Fitting a nanobody to a tail assembly chaperone

An aspartate sits on a helix of this target, a tail assembly chaperone from Hyphomicrobiales, with a glutamate beside it and a patch of greasy side chains close by. A 114-residue nanobody was set against this mixed surface, and a script tried replacements on it, always starting from the best design so far, called the baseline. Every structure and outcome here came from a prediction model, and no binding was measured in the lab.

The target sequence, possibly one domain of the protein: MSTFEFDGFDAYSLDENLENGQGVTIEYDDGRRFTIHRAGGANKRFGQLLSARMKPLARKIETGTLPDETANRILAEVYAATVIIGWEGITSKGQPVPFTAENVVAFLLAMPEVFTAIRQDANNLANFRREATEIAAKN

The starting nanobody, numbered sequentially along the chain: QVQLQESGGGLVQAGGSLRLSCAASGSKYLPDSMGWYRQAPGKQREFVAISGLRSTDYAGSVKGRFTISRDNAKNTVYLQMNSLEPEDTAVYYCNVKVLMFEYWGQGTQVTVSA

Backbone model:
């Protein structure tokens, strides 16, 4: 049987360099950008770290007793470590905030709606789609 | 931790309309997604529609007839179902994702009579 190149399914043809290499840069406010990996797919560290952080909490998860704030912090830490790989334009009192894991976590905890938007974008396949022959696809 | 309250199901004649609602409570965080799945007798649960913060998606069989919307202030998702057909008969389940957790409603019956 010969090697196949299957036609179609362009929406599912993802670029591993976008998912887990250079990432994608998305603007969330005027001049304020995050560069992110996919939360999954070729970014294997995301699933591995999230699993590792949730394992000791299995009982609380099963019984529904894990506090929301604890879940949010764990997810923020996992995102800071595995998904968010850069930012631009993030300031505090007019001063640039250095890009560090601790500062990213602080931002995500302070800005829960922005964190939700980042999670949506990190899970959106369209953001990581392989650059197809764009003219041919549109035609 | 999250509780889902579904409503709006019932019996309707073919060509009619229904509007489903699902309210999520018990979390202070905005849901990552809210959506609807359905299961007809003898079939597997199938995707119907989903709303993220800035995106929507629909199953092909319902595009143009169903509209999903959400009210983030109330953490409530709606499914407007127009031009209903007998094959839309199913139990409709609300699905909500918050942080890393996924929640399912208990289901609401939609029955479309010929």
């Amino acid at each position: 049987m010969s090697t196949f190149e299957f036609d179609g399914f362009d929406a599912y043809s993802l670029d591993e360099n976008l998912e887990n290499g250079q990432g994608v840069t998305i603007e969330y406010d005027d001049g304020r950008r995050f560069t992110i990996h996919r939360a999954g797919g070729a970014n294997k560290r995301f699933g591995q770290l999230l699993s590792a952080r949730m394992k000791p909490l299995a009982r609380k998860i099963e019984t529904g007793t894990l506090p929301d704030e604890t879940a949010n912090r764990i997810l923020a830490e996992v995102y800071a470590a595995t998904v968010i790989i850069g930012w631009e334009g993030i300031t505090s009192k007019g001063q640039p905030v250095p890009f560090t894991a601790e500062n990213v976590v602080a931002f995500l905890l302070a800005m829960p709606e922005v964190f939700t938007a980042i999670r949506q974008d990190a899970n959106n396949l369209a953001n990581f789609r392989r650059e197809a022959t764009e003219i041919a696809a549109k035609n | 931790q999250v509780q889902l309250q579904e409503s709006g199901g019932g019996l309707v004649q073919a060509g009619g309309s229904l509007r489903l609602s699902c309210a999520a409570s018990g979390s202070k965080y905005l849901p990552d997604s809210m959506g609807w799945y359905r299961q007809a007798p003898g079939k597997q649960r199938e995707f119907v529609a989903i709303s993220g913060l800035r995106s929507t998606d629909y199953a092909g069989s319902v595009k143009g007839r169903f509209t999903i919307s959400r009210d983030n202030a109330k953490n409530t998702v709606y499914l407007q179902m127009n031009s209903l057909e007998p094959e839309d008969t199913a139990v409709y389940y609300c699905n909500v994702k918050v942080l890393m957790f996924e929640y399912w409603g208990q289901g609401t019956q939609v029955t479309v009579s010929a």

That aspartate is the target's Asp68. At the start, the nanobody's CDR1 loop met it with Ser27 and Tyr29, while Lys28 and Asp32 formed salt bridges to the target's Glu69 and Arg119. CDR2 lay against target residues Thr116 to Asp121. From CDR3, Leu99, Met100 and Phe101 covered the greasy patch, including the target's Met54, Ile61, Ala71 and Leu75.

The first trial, V98H in CDR3, came out ahead in the prediction. Valine had made no steady contact, whereas histidine hydrogen-bonded to the target's Asp68. Giving that carboxylate another polar partner probably explained the gain, and His98 entered the baseline.

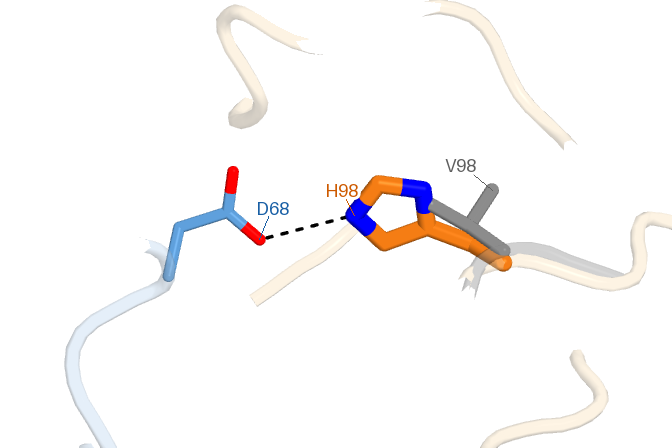
V98H near the target's Asp68, with the old side chain in gray, the new one in orange and target residues in blue. Each close-up shows one of several predicted models, with close polar atoms joined by dashes; a bond that most other predictions lack is treated as absent in the text.

H98Y, at the same position, ranked far worse. Tyrosine also hydrogen-bonded to Asp68 and rested against it, but the nanobody's Met100 lost contact with the target's Leu50. The longer side chain may have kept its bond at the cost of shifting the loop. Histidine stayed.

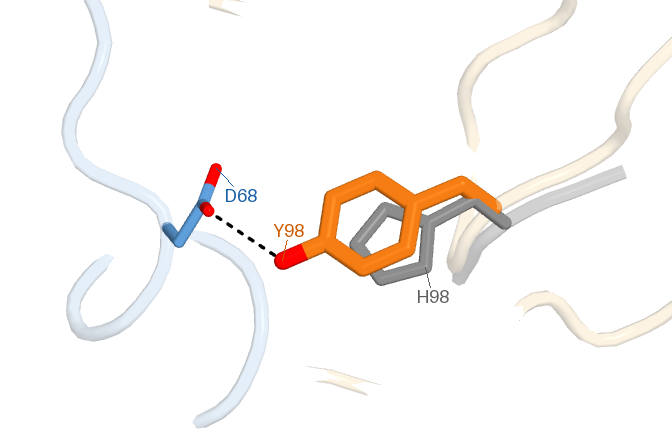
H98Y with the target's Asp68.

Next door, L99H came out behind in the prediction. Leucine had lain against the target's Ala71, Asn72 and Leu75. Histidine added a hydrogen bond to Asn72 but gave up Ala71, suggesting that a nonpolar fit mattered more here than an extra bond.

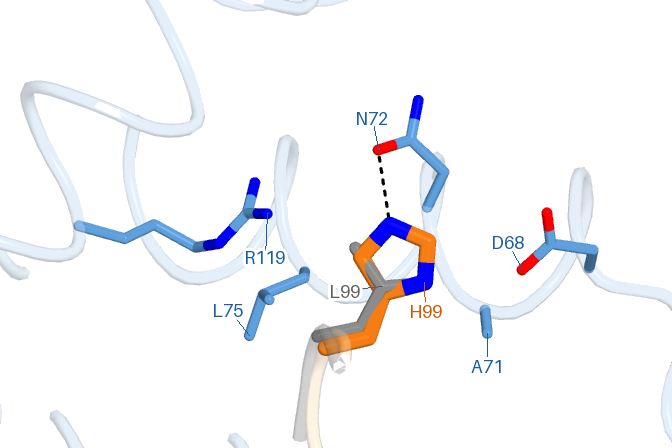
L99H among the target's Asp68, Ala71, Asn72, Leu75 and Arg119.

The combination S27R/D32S/L99A ranked far worse, and the model could not place it on the target with confidence. It altered the serine bonded to Asp68, the aspartate paired with Arg119 and the leucine on the greasy patch all at once, so no single replacement could be blamed.

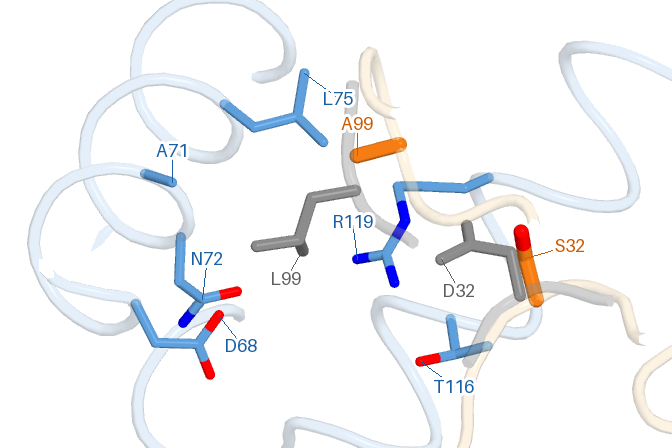
L99A and D32S laid onto the earlier design's pose, near the target's Ala71, Asn72, Leu75 and Arg119.

S27N, in CDR1, came out far ahead in the prediction. Serine's hydrogen bond to Asp68 disappeared, and asparagine only grazed that residue. However, the backbones of the nanobody's Lys28 and Tyr29 now both hydrogen-bonded to Asp68, and Lys28 also leaned on it. A few contacts faded, including the backbone bond from the nanobody's Leu53 to the target's Gln120. Asparagine seems to have helped indirectly, letting the loop cradle the carboxylate with its main chain. It was carried forward.

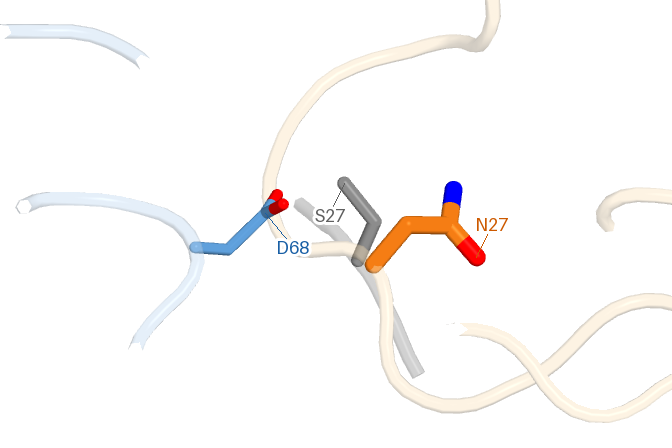
S27N beside the target's Asp68.

Against this new baseline, K28R/D32W/L53V ranked far worse and gave no reliable pose. Lys28 had held Asp68 and Glu69, Asp32 had paired with Arg119, and Leu53 had touched Thr116. Tryptophan cannot form a salt bridge, but its share of the damage could not be separated from the others.

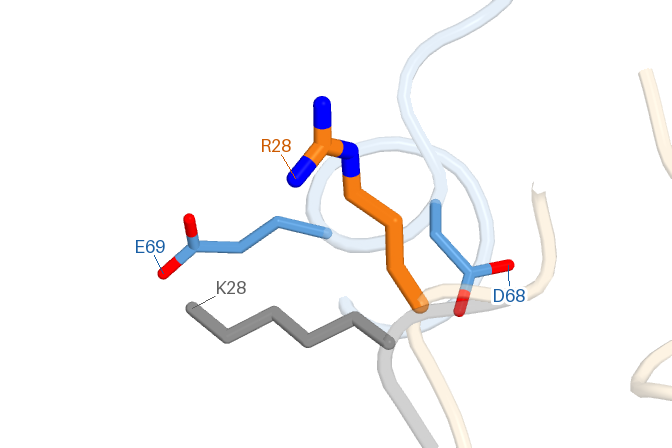
K28R laid onto the earlier design's pose, with the target's Asp68 and Glu69.

With M100F in CDR3, the design fell far behind in the prediction. Methionine had nestled among the target's Leu50, Met54, Ala71, Ile74 and Leu75. Phenylalanine traded Ile74 for Leu66, and the neighbouring Phe101 lost its hold on Met54. A flexible chain probably suited this hollow better than a rigid ring.

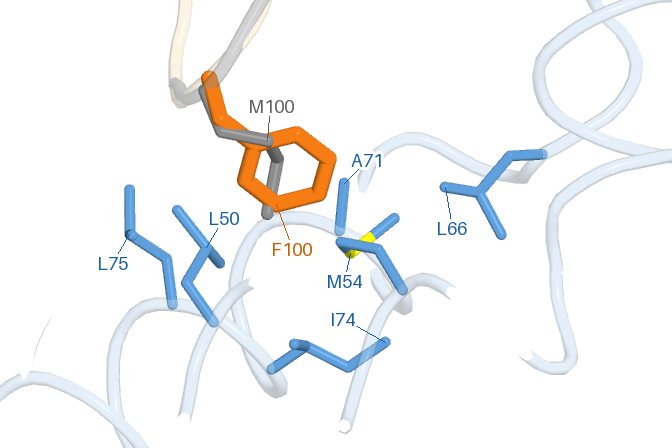
M100F among the target's Leu50, Met54, Leu66, Ala71, Ile74 and Leu75.

K28T ranked about the same as the baseline. Threonine kept the backbone bond to Asp68 and exchanged lysine's salt bridge with Glu69 for a hydrogen bond and close contact. The positive charge therefore looked dispensable, though with nothing gained, lysine remained.

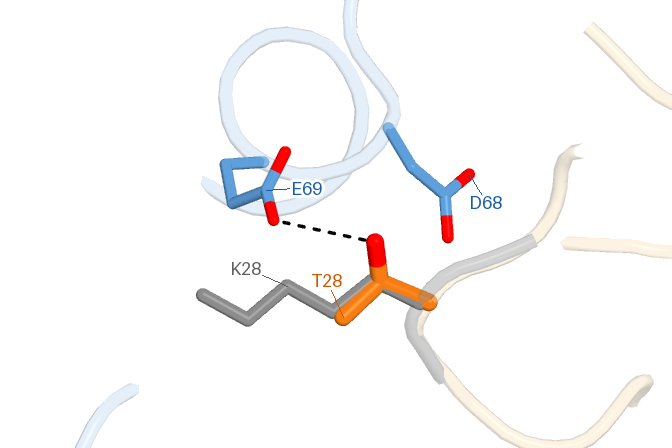
K28T with the target's Asp68 and Glu69.

The F101A trial ranked far worse. The CDR3 phenylalanine had covered the target's Met54, Ile61 and Leu66, and alanine reached none of them steadily. Contacts regained at Glu113 and Gln120 apparently could not make up for uncovering that hydrophobic surface.

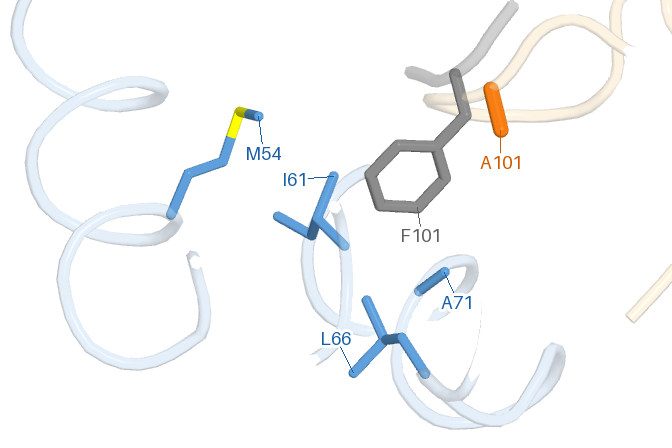
F101A facing the target's Met54, Ile61, Leu66 and Ala71.

In CDR2, R54N came out far behind in the prediction. The nanobody's Arg54 had no steady contact in this baseline, asparagine merely brushed Gln120, and Tyr29 slipped off the target's Glu69. These contacts do not explain so large a drop, although arginine had paired with the target's Asp121 in the starting design.

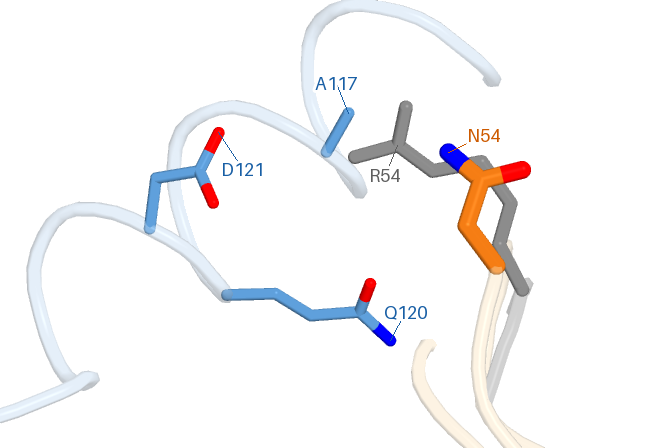
R54N near the target's Ala117, Gln120 and Asp121.

L99Y also ranked far worse. Tyrosine kept all of leucine's partners, reached Arg119 and hydrogen-bonded to Asn72, while CDR2 regained bonds to Gln120 and Asp121. Yet the nanobody's Met100 lost Ala71 and Ile74. As with histidine, a polar ring seemed a poorer fit than leucine, here perhaps because it dislodged its neighbour.

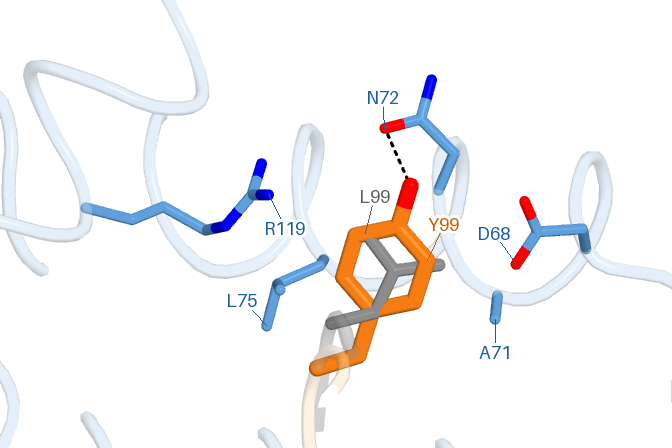
L99Y among the target's Asp68, Ala71, Asn72, Leu75 and Arg119.

D32A, made alone, came out far behind in the prediction, leaving the model unsure where the nanobody sat. Alanine removed the carboxylate that had paired with the target's Arg119. Both earlier variants without a dependable pose had also lost Asp32, which points to this salt bridge as an anchor.

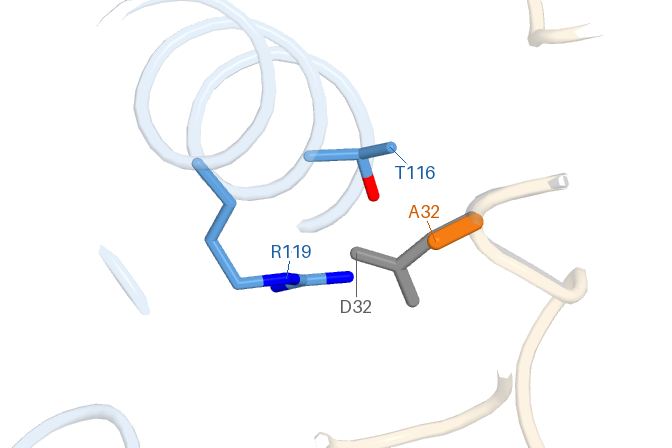
D32A laid onto the earlier design's pose, with the target's Thr116 and Arg119.

L30I/G52N/L53F ranked better and became the baseline. Ile30, like the leucine before it, only skimmed the target's Glu113, and Asn52 lightly touched Gln120 where glycine had made no steady contact. Phe53 spread across Glu113, Thr116 and Ala117, where leucine had reached only Thr116. The nanobody's Arg54 also settled onto Ala117, hydrogen-bonding to its backbone and to Gln120. A better-seated CDR2 is a plausible reason, but the credit belongs to the three together.

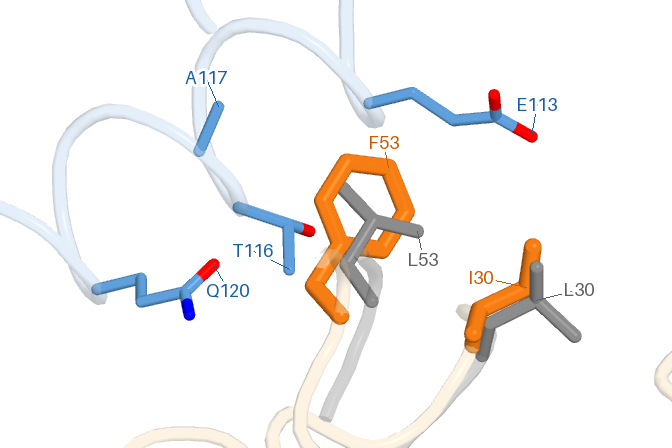
L53F and L30I near the target's Glu113, Thr116, Ala117 and Gln120.

Back in CDR1, Y29R ranked far worse. Tyrosine had lain across the target's Asp68, Glu69, Asn72 and Pro112. Arginine formed a salt bridge with Asp68 but lost Glu69, Pro112 and the backbone bond, and Lys28 let go of both acidic residues. The ring probably held the loop in a shape that an opposite charge could not maintain.

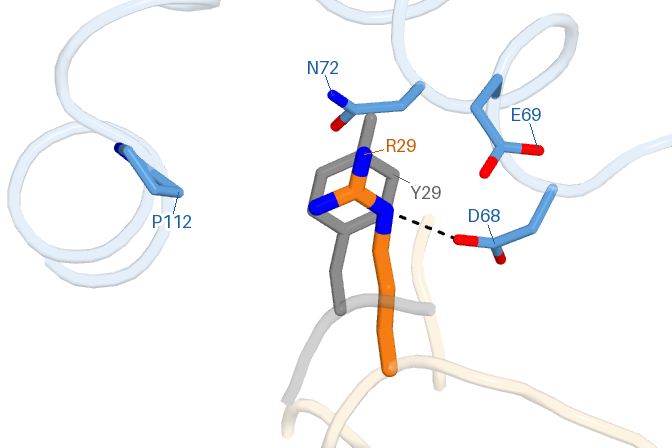
Y29R with the target's Asp68, Glu69, Asn72 and Pro112.

G26L, in the same loop, came out far behind in the prediction. Neither glycine nor leucine did more than graze Asp68, but the backbone bonds from Lys28 and Tyr29 both vanished. Glycine allows backbone angles that other residues resist, and the loop may have needed that freedom.

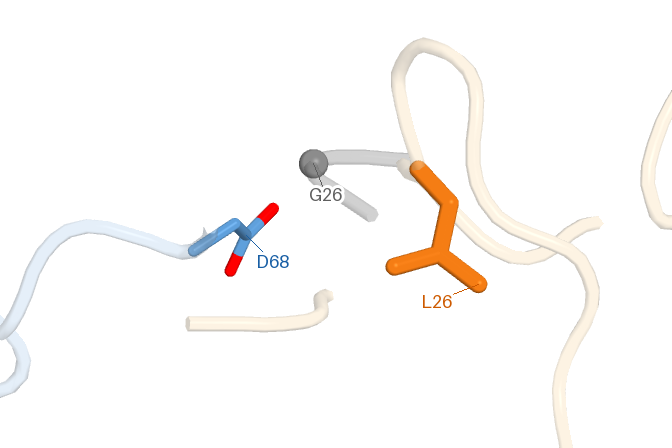
G26L near the target's Asp68, with the old binder laid onto the new pose.

The best design overall carried S27N/L30I/G52N/L53F/V98H. It ranked far better than the start, with a confidently predicted interface.

Its sequence: QVQLQESGGGLVQAGGSLRLSCAASGNKYIPDSMGWYRQAPGKQREFVAISNFRSTDYAGSVKGRFTISRDNAKNTVYLQMNSLEPEDTAVYYCNVKHLMFEYWGQGTQVTVSA

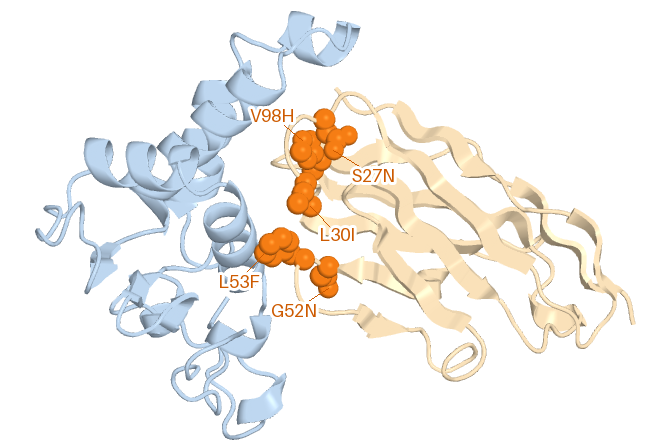
The whole final complex, with the target in pale blue, the binder in pale orange and side chains that differ from the start as orange spheres.

For this target, the predictions favor surrounding Asp68 with hydrogen bonds, from the nanobody's His98 and from its backbone at positions 28 and 29. Gly26, Asn27 and the ring of Tyr29 appear to support that arrangement, while position 28 accepts lysine or threonine. They favor an aspartate at 32 opposite the target's Arg119, and three distinct hydrophobic shapes on the greasy patch: leucine at 99, flexible methionine at 100 and a broad phenylalanine at 101. In CDR2 they favor a long, positive Arg54 facing Gln120 and Asp121, with Phe53 beside it, though that ring was tested only together with Ile30 and Asn52. The things to avoid are removing the charge at 32, shrinking 54 or 101, putting bulk at 26, tyrosine at 98 or rings at 99 and 100, and trading Tyr29 for a charge. An added contact was often a poor bargain when it cost a neighbouring residue its own.